Side-chain swaps in a minibinder against ribonuclease VapC

The starting design is a 78-residue minibinder that meets VapC, a ribonuclease from Actinomycetota, through its second and third helices and nearby loops. All structures and binding effects here are model predictions, so experiments could show something different.

Target sequence: MAVTNWLIDKSAYTRLVASPDAQAWVERIERGLVRMSTVTRLQIGYSFRNGPQARSESGAPPLALMPLEYLTPAAEDRAVDVQLQLADRGLHRAPAIPDLLVAAVAEMAGLTVLALDTDFDLIAQVTGQAVERLRR

Starting binder sequence: SIEEEVKEILKNSSGPFSLILIHFFRQFYNPEDLSKEEVKEKIEDMKFFLKNWKGLSPPFIKAVNLLIDYYEKYLKEQ

Structure prediction before any mutation:
């Protein structure tokens, strides 16, 4: 098992090829070190144009090389708790709902979030979890 | 179609990670699904990719340049 595994957010997935580190990330995907929540997987699937494309893409790299991390009751409870802690600071509307869920999945699984979105930095101020920004 | 042209060029593509890259680049087949601002962003993303990625096969370079040209024409026609 790898020492560090990542949970990729949609923001990093869609811009990955535009990163100065793109080649390193593709290597990590090949090694199975980059995982994806079912939340993010559904967001990517939203963009497929038809069923044949959707099935072809689902069975091929990169998606086939990214293990899924599932929502659990603990992750869902944690996402709500983080939202409450953000509300104590007047910030509960700042992160998008998918970001709260992705962050909770990553926290519960001990994964580093890979994202472009700054909302994960805000969440990490509450949780202390590891977040890595995809360089641009 | 641009998708058919790109697929034909890439059928002979080789090199490390070529399959992953081919699938990542499917996001660029349909600029009509994007706002004008998103089209501009994707052009810059593709140009940076060509500059940054080392060891791209000639067919892949050709395919990405074809996509850039397609996006630039699409943008001009908007």
């Amino acid at each position: 098992m790898a020492v560090t595994n990542w949970l990729i957010d949609k923001s990093a997935y869609t811009r990955l090829v535009a990163s100065p580190d793109a080649q390193a990330w593709v290597e990590r995907i090949e090694r199975g070190l980059v995982r994806m929540s079912t939340v993010t997987r559904l967001q990517i699937g939203y963009s497929f144009r038809n069923g044949p494309q959707a099935r072809s893409e689902s069975g091929a790299p990169p998606l086939a090389l990214m293990p899924l991390e599932y929502l659990t009751p603990a992750a869902e409870d944690r996402a709500v708790d983080v939202q409450l802690q953000l509300a104590d600071r007047g910030l509960h509307r700042a992160p998008a709902i998918p970001d709260l869920l992705v962050a909770a999945v990553a926290e519960m699984a001990g994964l580093t979030v890979l994202a472009l979105d700054t909302d994960f930095d805000l969440i990490a101020q509450v949780t202390g979890q590891a977040v890595e920004r995809l360089r641009r | 179609s641009i998708e058919e042209e790109v697929k034909e060029i890439l059928k002979n593509s080789s090199g490390p990670f070529s399959l992953i890259l081919i699938h990542f680049f499917r996001q660029f087949y349909n600029p009509e699904d994007l706002s004008k601002e998103e089209v501009k962003e994707k052009i810059e993303d593709m140009k940076f990719f060509l500059k940054n990625w080392k060891g791209l096969s000639p067919p892949f370079i050709k395919a990405v340049n074809l996509l850039i040209d397609y996006y630039e024409k699409y943008l001009k026609e908007q």

The binder's second helix and the loop before it lay hydrophobic side chains against the target's Val17, Val26 and Pro62, while its third helix runs past the target's Ala18 to Pro20. Salt bridges reach the target's Arg15, Arg49 and Glu57. Each candidate makes one swap in the parent, the best binder so far, and is compared with it.

The first candidate has tyrosine in place of Arg26, and the predicted consequence is much weaker binding. In the parent, this second-helix arginine forms a salt bridge with the target's Glu57. Tyrosine has no positive charge to offer, which probably matters, though the variant's placement is too uncertain to describe its contacts.

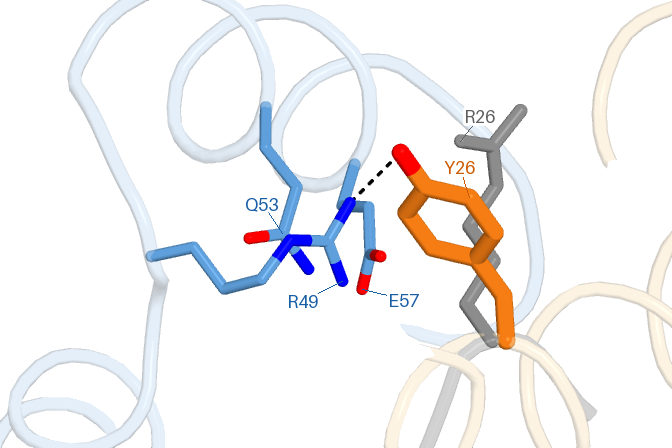
Tyrosine in place of Arg26 near the target's Arg49, Gln53 and Glu57, with the old side chain gray, the new one orange and target residues blue. Throughout, dashed lines are the polar contacts of just the one model drawn; a bond that most other predictions lack is treated as absent in the text.

In simulations, a candidate with histidine in place of Asp45 binds far less favorably than the parent. From the third helix, the aspartate pairs with the target's Arg15 and touches its Ala18. Histidine is bulkier and lacks the negative charge, and no reliable binding arrangement emerges.

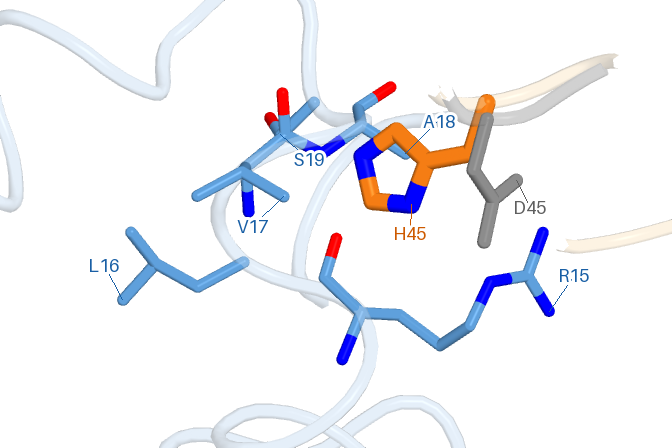
Histidine in place of Asp45, overlaid on the parent's pose, near the target's Arg15 and Ala18.

The candidate with glutamine in place of Asp45 is predicted to bind much less tightly than the parent, again without a dependable pose. Glutamine can form hydrogen bonds but is neutral. Both replacements remove the acid, suggesting that polarity alone is insufficient opposite the target's Arg15.

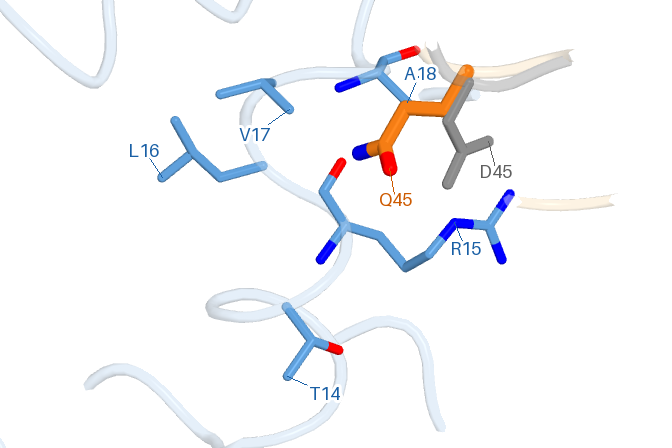
Glutamine in place of Asp45, overlaid on the parent's pose, near the target's Arg15 and Ala18.

With leucine in place of Phe28, predicted binding weakens sharply. The second-helix phenylalanine rests against the target's Val17, whereas leucine makes no lasting contact, and other contacts along the binder rearrange. Leucine is also hydrophobic, so the likely shortfall is the ring's reach or shape.

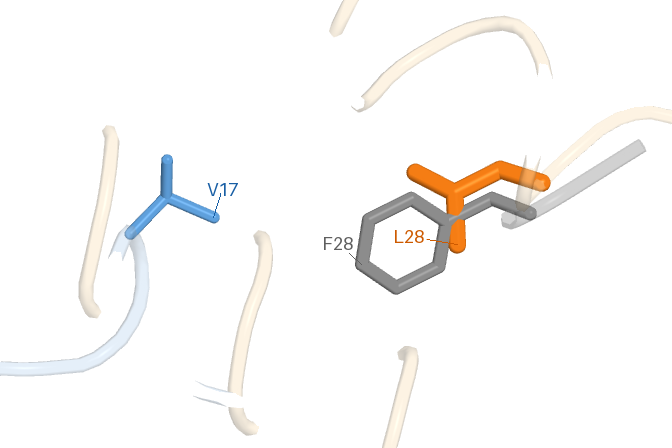
Leucine in place of Phe28, beside the target's Val17.

A candidate with methionine in place of Gln27 performs far worse than the parent in the model. The second-helix glutamine donates a hydrogen bond to the backbone of the target's Thr14. Methionine cannot, and leans on the target's Tyr13 instead, while the binder's Phe24 loses the target's Ile29. The new side chain may disturb its neighbors' fit.

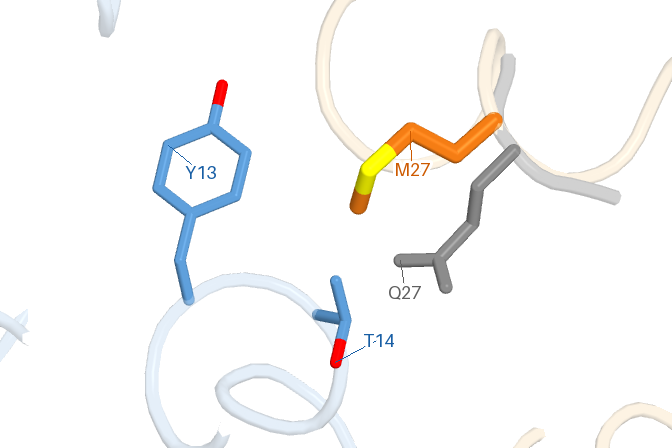
Methionine in place of Gln27, beside the target's Tyr13 and Thr14.

The predicted consequence of alanine in place of Phe48 is stronger binding. The third-helix ring covers the target's Ala18, Ser19 and Pro20. Alanine touches only Ala18, and the binder's Asn52 loses its hydrogen bonds to the target backbone. These losses do not explain the gain, although the ring may have been crowding the surface. This candidate becomes the parent.

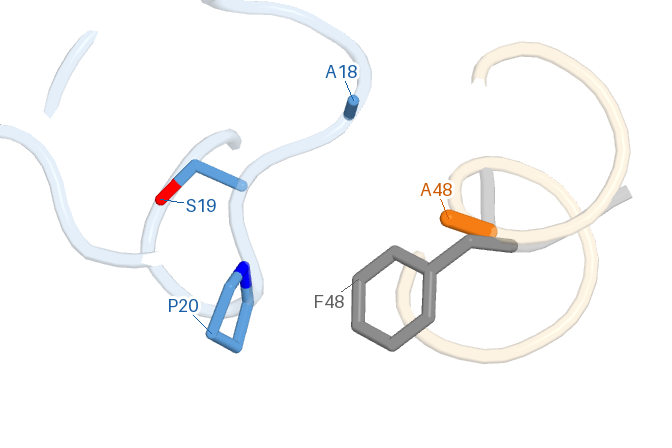
Alanine in place of Phe48, beside the target's Ala18, Ser19 and Pro20.

Simulated with the target, a candidate with histidine in place of Phe24 binds far less favorably than the parent. The second-helix phenylalanine sits among the target's Tyr13, Leu16, Val17, Ile29 and Pro62. Histidine keeps only Val17, the binder moves on the surface, and the salt bridge from its Arg26 breaks. A polar ring appears ill suited to such greasy surroundings.

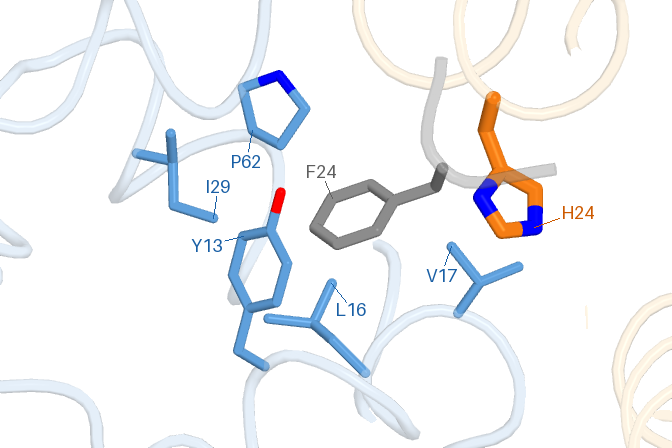
Histidine in place of Phe24, among the target's Tyr13, Leu16, Val17, Ile29 and Pro62.

The candidate with lysine in place of Asn30 is expected to bind less tightly than the parent. This loop asparagine lies against the target's Arg49. Lysine finds no stable partner, and the binder's Arg26 and Gln27 lose their polar links to the target. Repulsion between lysine and Arg49 is a plausible cause.

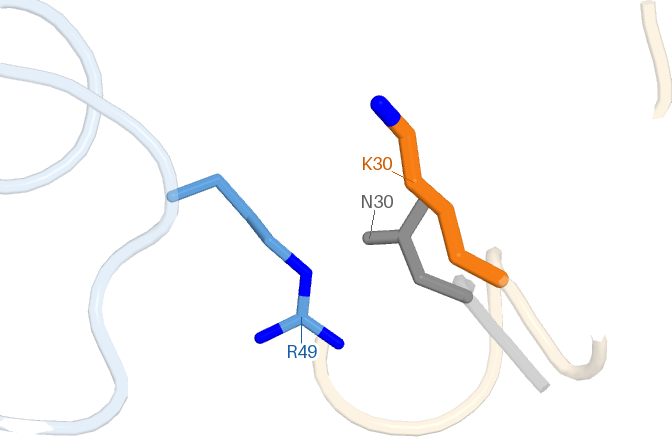
Lysine in place of Asn30, near the target's Arg49.

With tryptophan in place of His23, modelled binding weakens greatly. The second-helix histidine lies against the target's Ala60 and Pro61 and hydrogen-bonds to its Glu57. Tryptophan keeps that bond and the Pro61 contact, and reaches the target's Tyr13 and Pro62. However, the binder's Phe24 loses some packing and its Arg26 loses the salt bridge, so the larger ring seems to gain at its neighbors' expense.

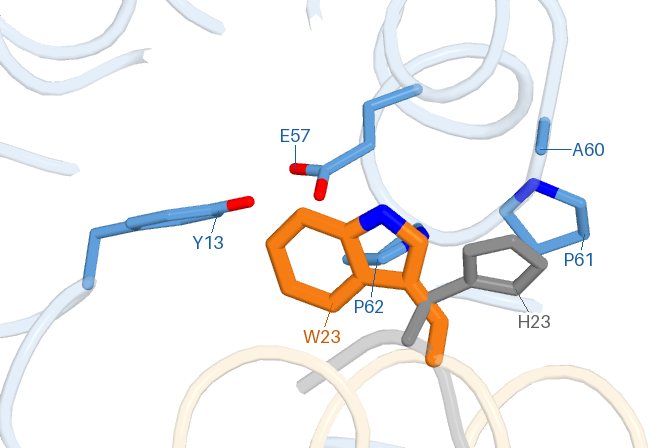
Tryptophan in place of His23, near the target's Tyr13, Glu57, Ala60, Pro61 and Pro62.

A candidate with lysine in place of Trp53 is predicted to fare far worse than the parent. From a loop, the tryptophan covers the target's Ala22, Gln23 and Val26. The variant cannot be placed with confidence, and a flexible, charged chain is probably a poor substitute for that broad ring.

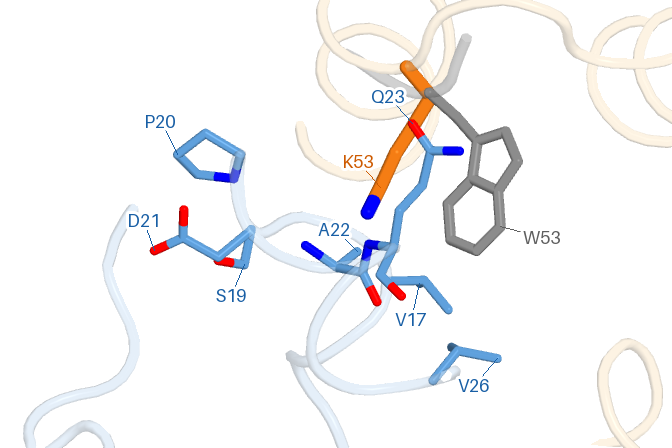
Lysine in place of Trp53, overlaid on the parent's pose, near the target's Ala22, Gln23 and Val26.

The computed consequence of glutamate in place of Asp33 is essentially preserved binding. Either acid forms a salt bridge from this loop to the target's Arg49, suggesting some freedom in length when the charge is kept. Extra contacts from the binder's Ile20 and His23 bring no clear benefit, and the parent keeps its aspartate.

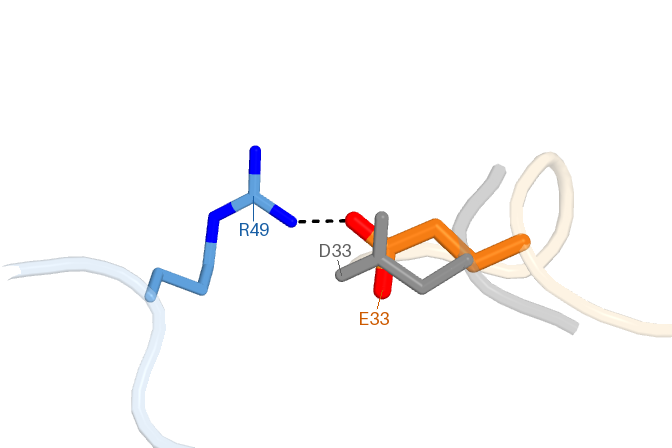
Glutamate in place of Asp33, beside the target's Arg49.

In simulations, a candidate with histidine in place of Gln27 binds far less favorably than the parent. The hydrogen bond to the target's Thr14 backbone gives way to one with its Glu57, and the binder's Phe25 and Phe28 both leave the target's Val17. As with methionine, the cost may lie in disturbed packing nearby.

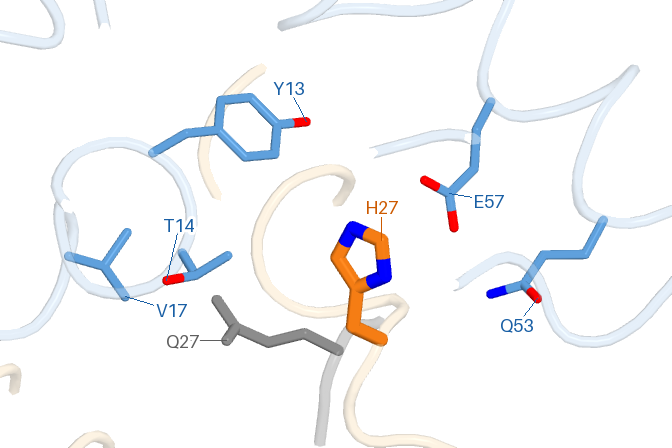
Histidine in place of Gln27, near the target's Thr14, Val17 and Glu57.

The candidate with isoleucine in place of Phe24 is predicted to bind more tightly than the parent. Of the ring's partners on the target, isoleucine keeps only Pro62. The binder's Ile20 trades the target's Leu65 for its Pro61 and Pro62, and the binder's Gln27 loses its bond to the target backbone, so that bond looks dispensable. The contacts do not fully explain the gain, but a smaller side chain that stays nonpolar, unlike histidine, may let the helix settle better. This candidate becomes the parent, carrying Ala48 and Ile24.

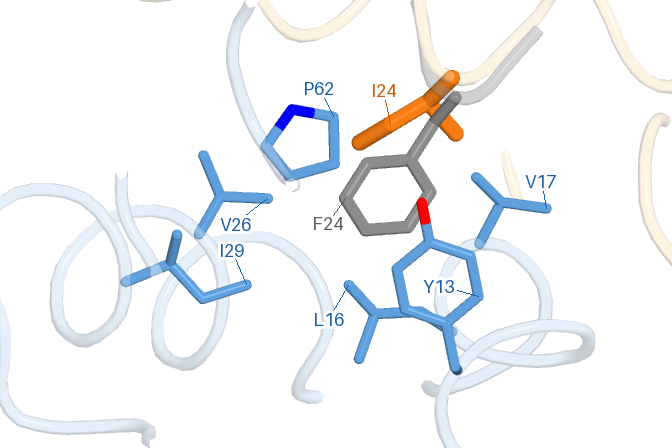
Isoleucine in place of Phe24, among the target's Tyr13, Leu16, Val17, Val26, Ile29 and Pro62.

With tyrosine in place of Arg26, now on this parent, predicted binding drops steeply. The salt bridge to the target's Glu57 vanishes, tyrosine makes no persistent contact, and the binder's Ile20 loses the target's Pro62. The same result on different parents supports a need for positive charge here.

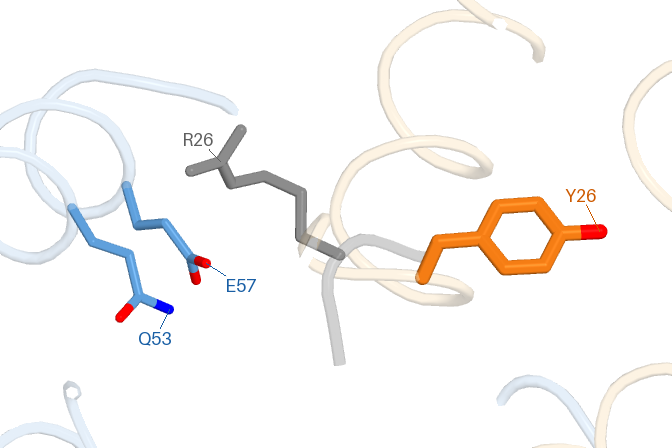
Tyrosine in place of Arg26, near the target's Gln53 and Glu57.

A candidate with tyrosine in place of His23 performs far worse than the parent in the model. Histidine nestles against the target's Ala60 and Pro61, whereas tyrosine only grazes its Pro62. Taken with the tryptophan result, this suggests that larger rings fit poorly beside this target loop.

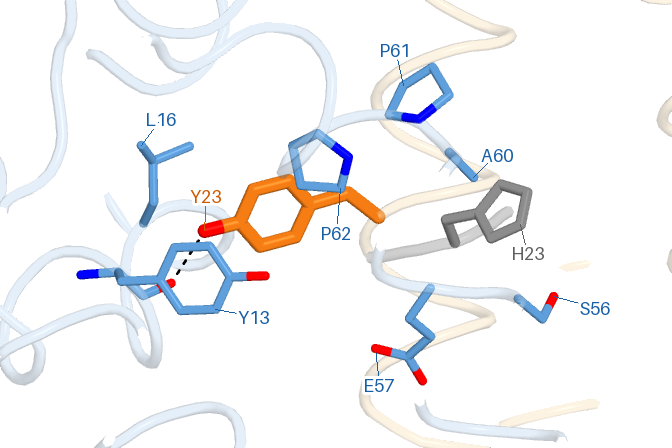
Tyrosine in place of His23, near the target's Ala60, Pro61 and Pro62.

The predicted consequence of glutamine in place of Ile22 is much weaker binding. Neither side chain keeps contact with the target from this second-helix position, yet the salt bridge from the binder's Arg26 is lost. The effect is presumably indirect, perhaps because isoleucine supports the binder's own fold.

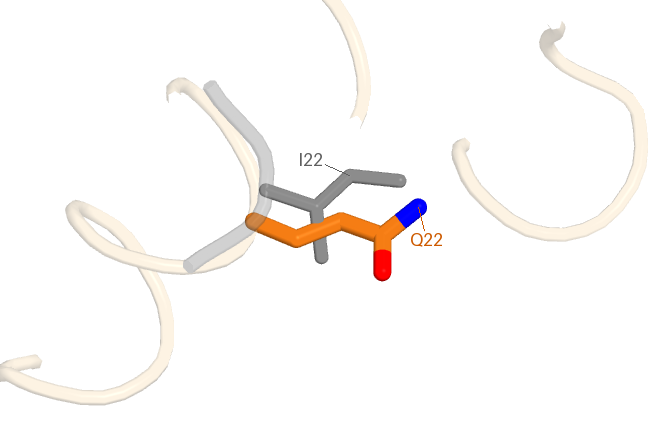
Glutamine in place of Ile22, with no target residue close enough to be drawn.

Simulated with the target, a candidate with tyrosine in place of Glu32 binds far less favorably than the parent. The loop glutamate only brushes the target's Arg49, while tyrosine lies against its Arg49 and Asn50. The binder's Ile24 trades the target's Pro62 for Val17, and its Phe17 and Phe25 lose contacts. Removing an acid near the arginine and unsettling the central packing could both contribute.

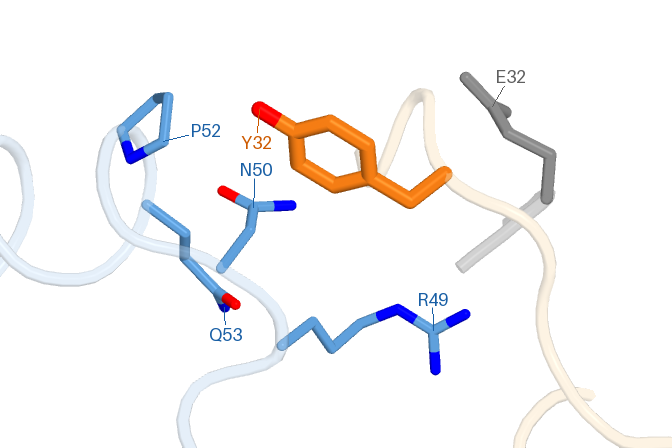
Tyrosine in place of Glu32, with the parent overlaid on the new pose, near the target's Arg49 and Asn50.

The best design overall has alanine in place of Phe48 and isoleucine in place of Phe24. It is predicted to bind better than the starting design, and its interface is modelled with confidence.

Final binder sequence: SIEEEVKEILKNSSGPFSLILIHIFRQFYNPEDLSKEEVKEKIEDMKAFLKNWKGLSPPFIKAVNLLIDYYEKYLKEQ

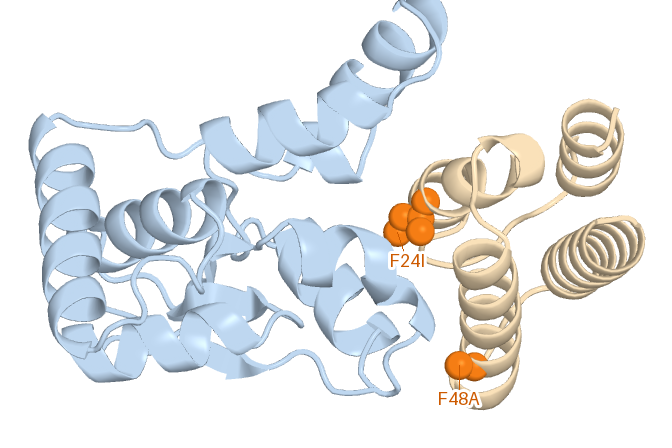
The whole final complex, with the target pale blue, the binder pale orange and the swapped side chains at positions 24 and 48 as orange spheres.

The predictions favor a binder that covers this target's hydrophobic surface without overfilling it. That means aromatic rings at binder positions 28 and 53, against the target's Val17 and Val26 respectively, a compact nonpolar residue at 24 against its Pro62, and a small one at 48 over its Ala18. The binder's Phe17, Ile20, Phe25 and Phe49 complete this packing, though none was varied.

Around that surface, the predictions favor complementary charges: the binder's Arg26 opposite the target's Glu57, Asp45 and the untested Glu41 opposite its Arg15, and either acid at 33 opposite its Arg49. They also favor keeping the binder's Ile22, His23, Gln27, Asn30 and Glu32. The changes they disfavor are neutralizing the salt bridges at 26 and 45, adding positive charge near the target's Arg49, placing polar side chains at 22 or 24, and using larger rings at 23 or 32, whose new contacts come with losses elsewhere.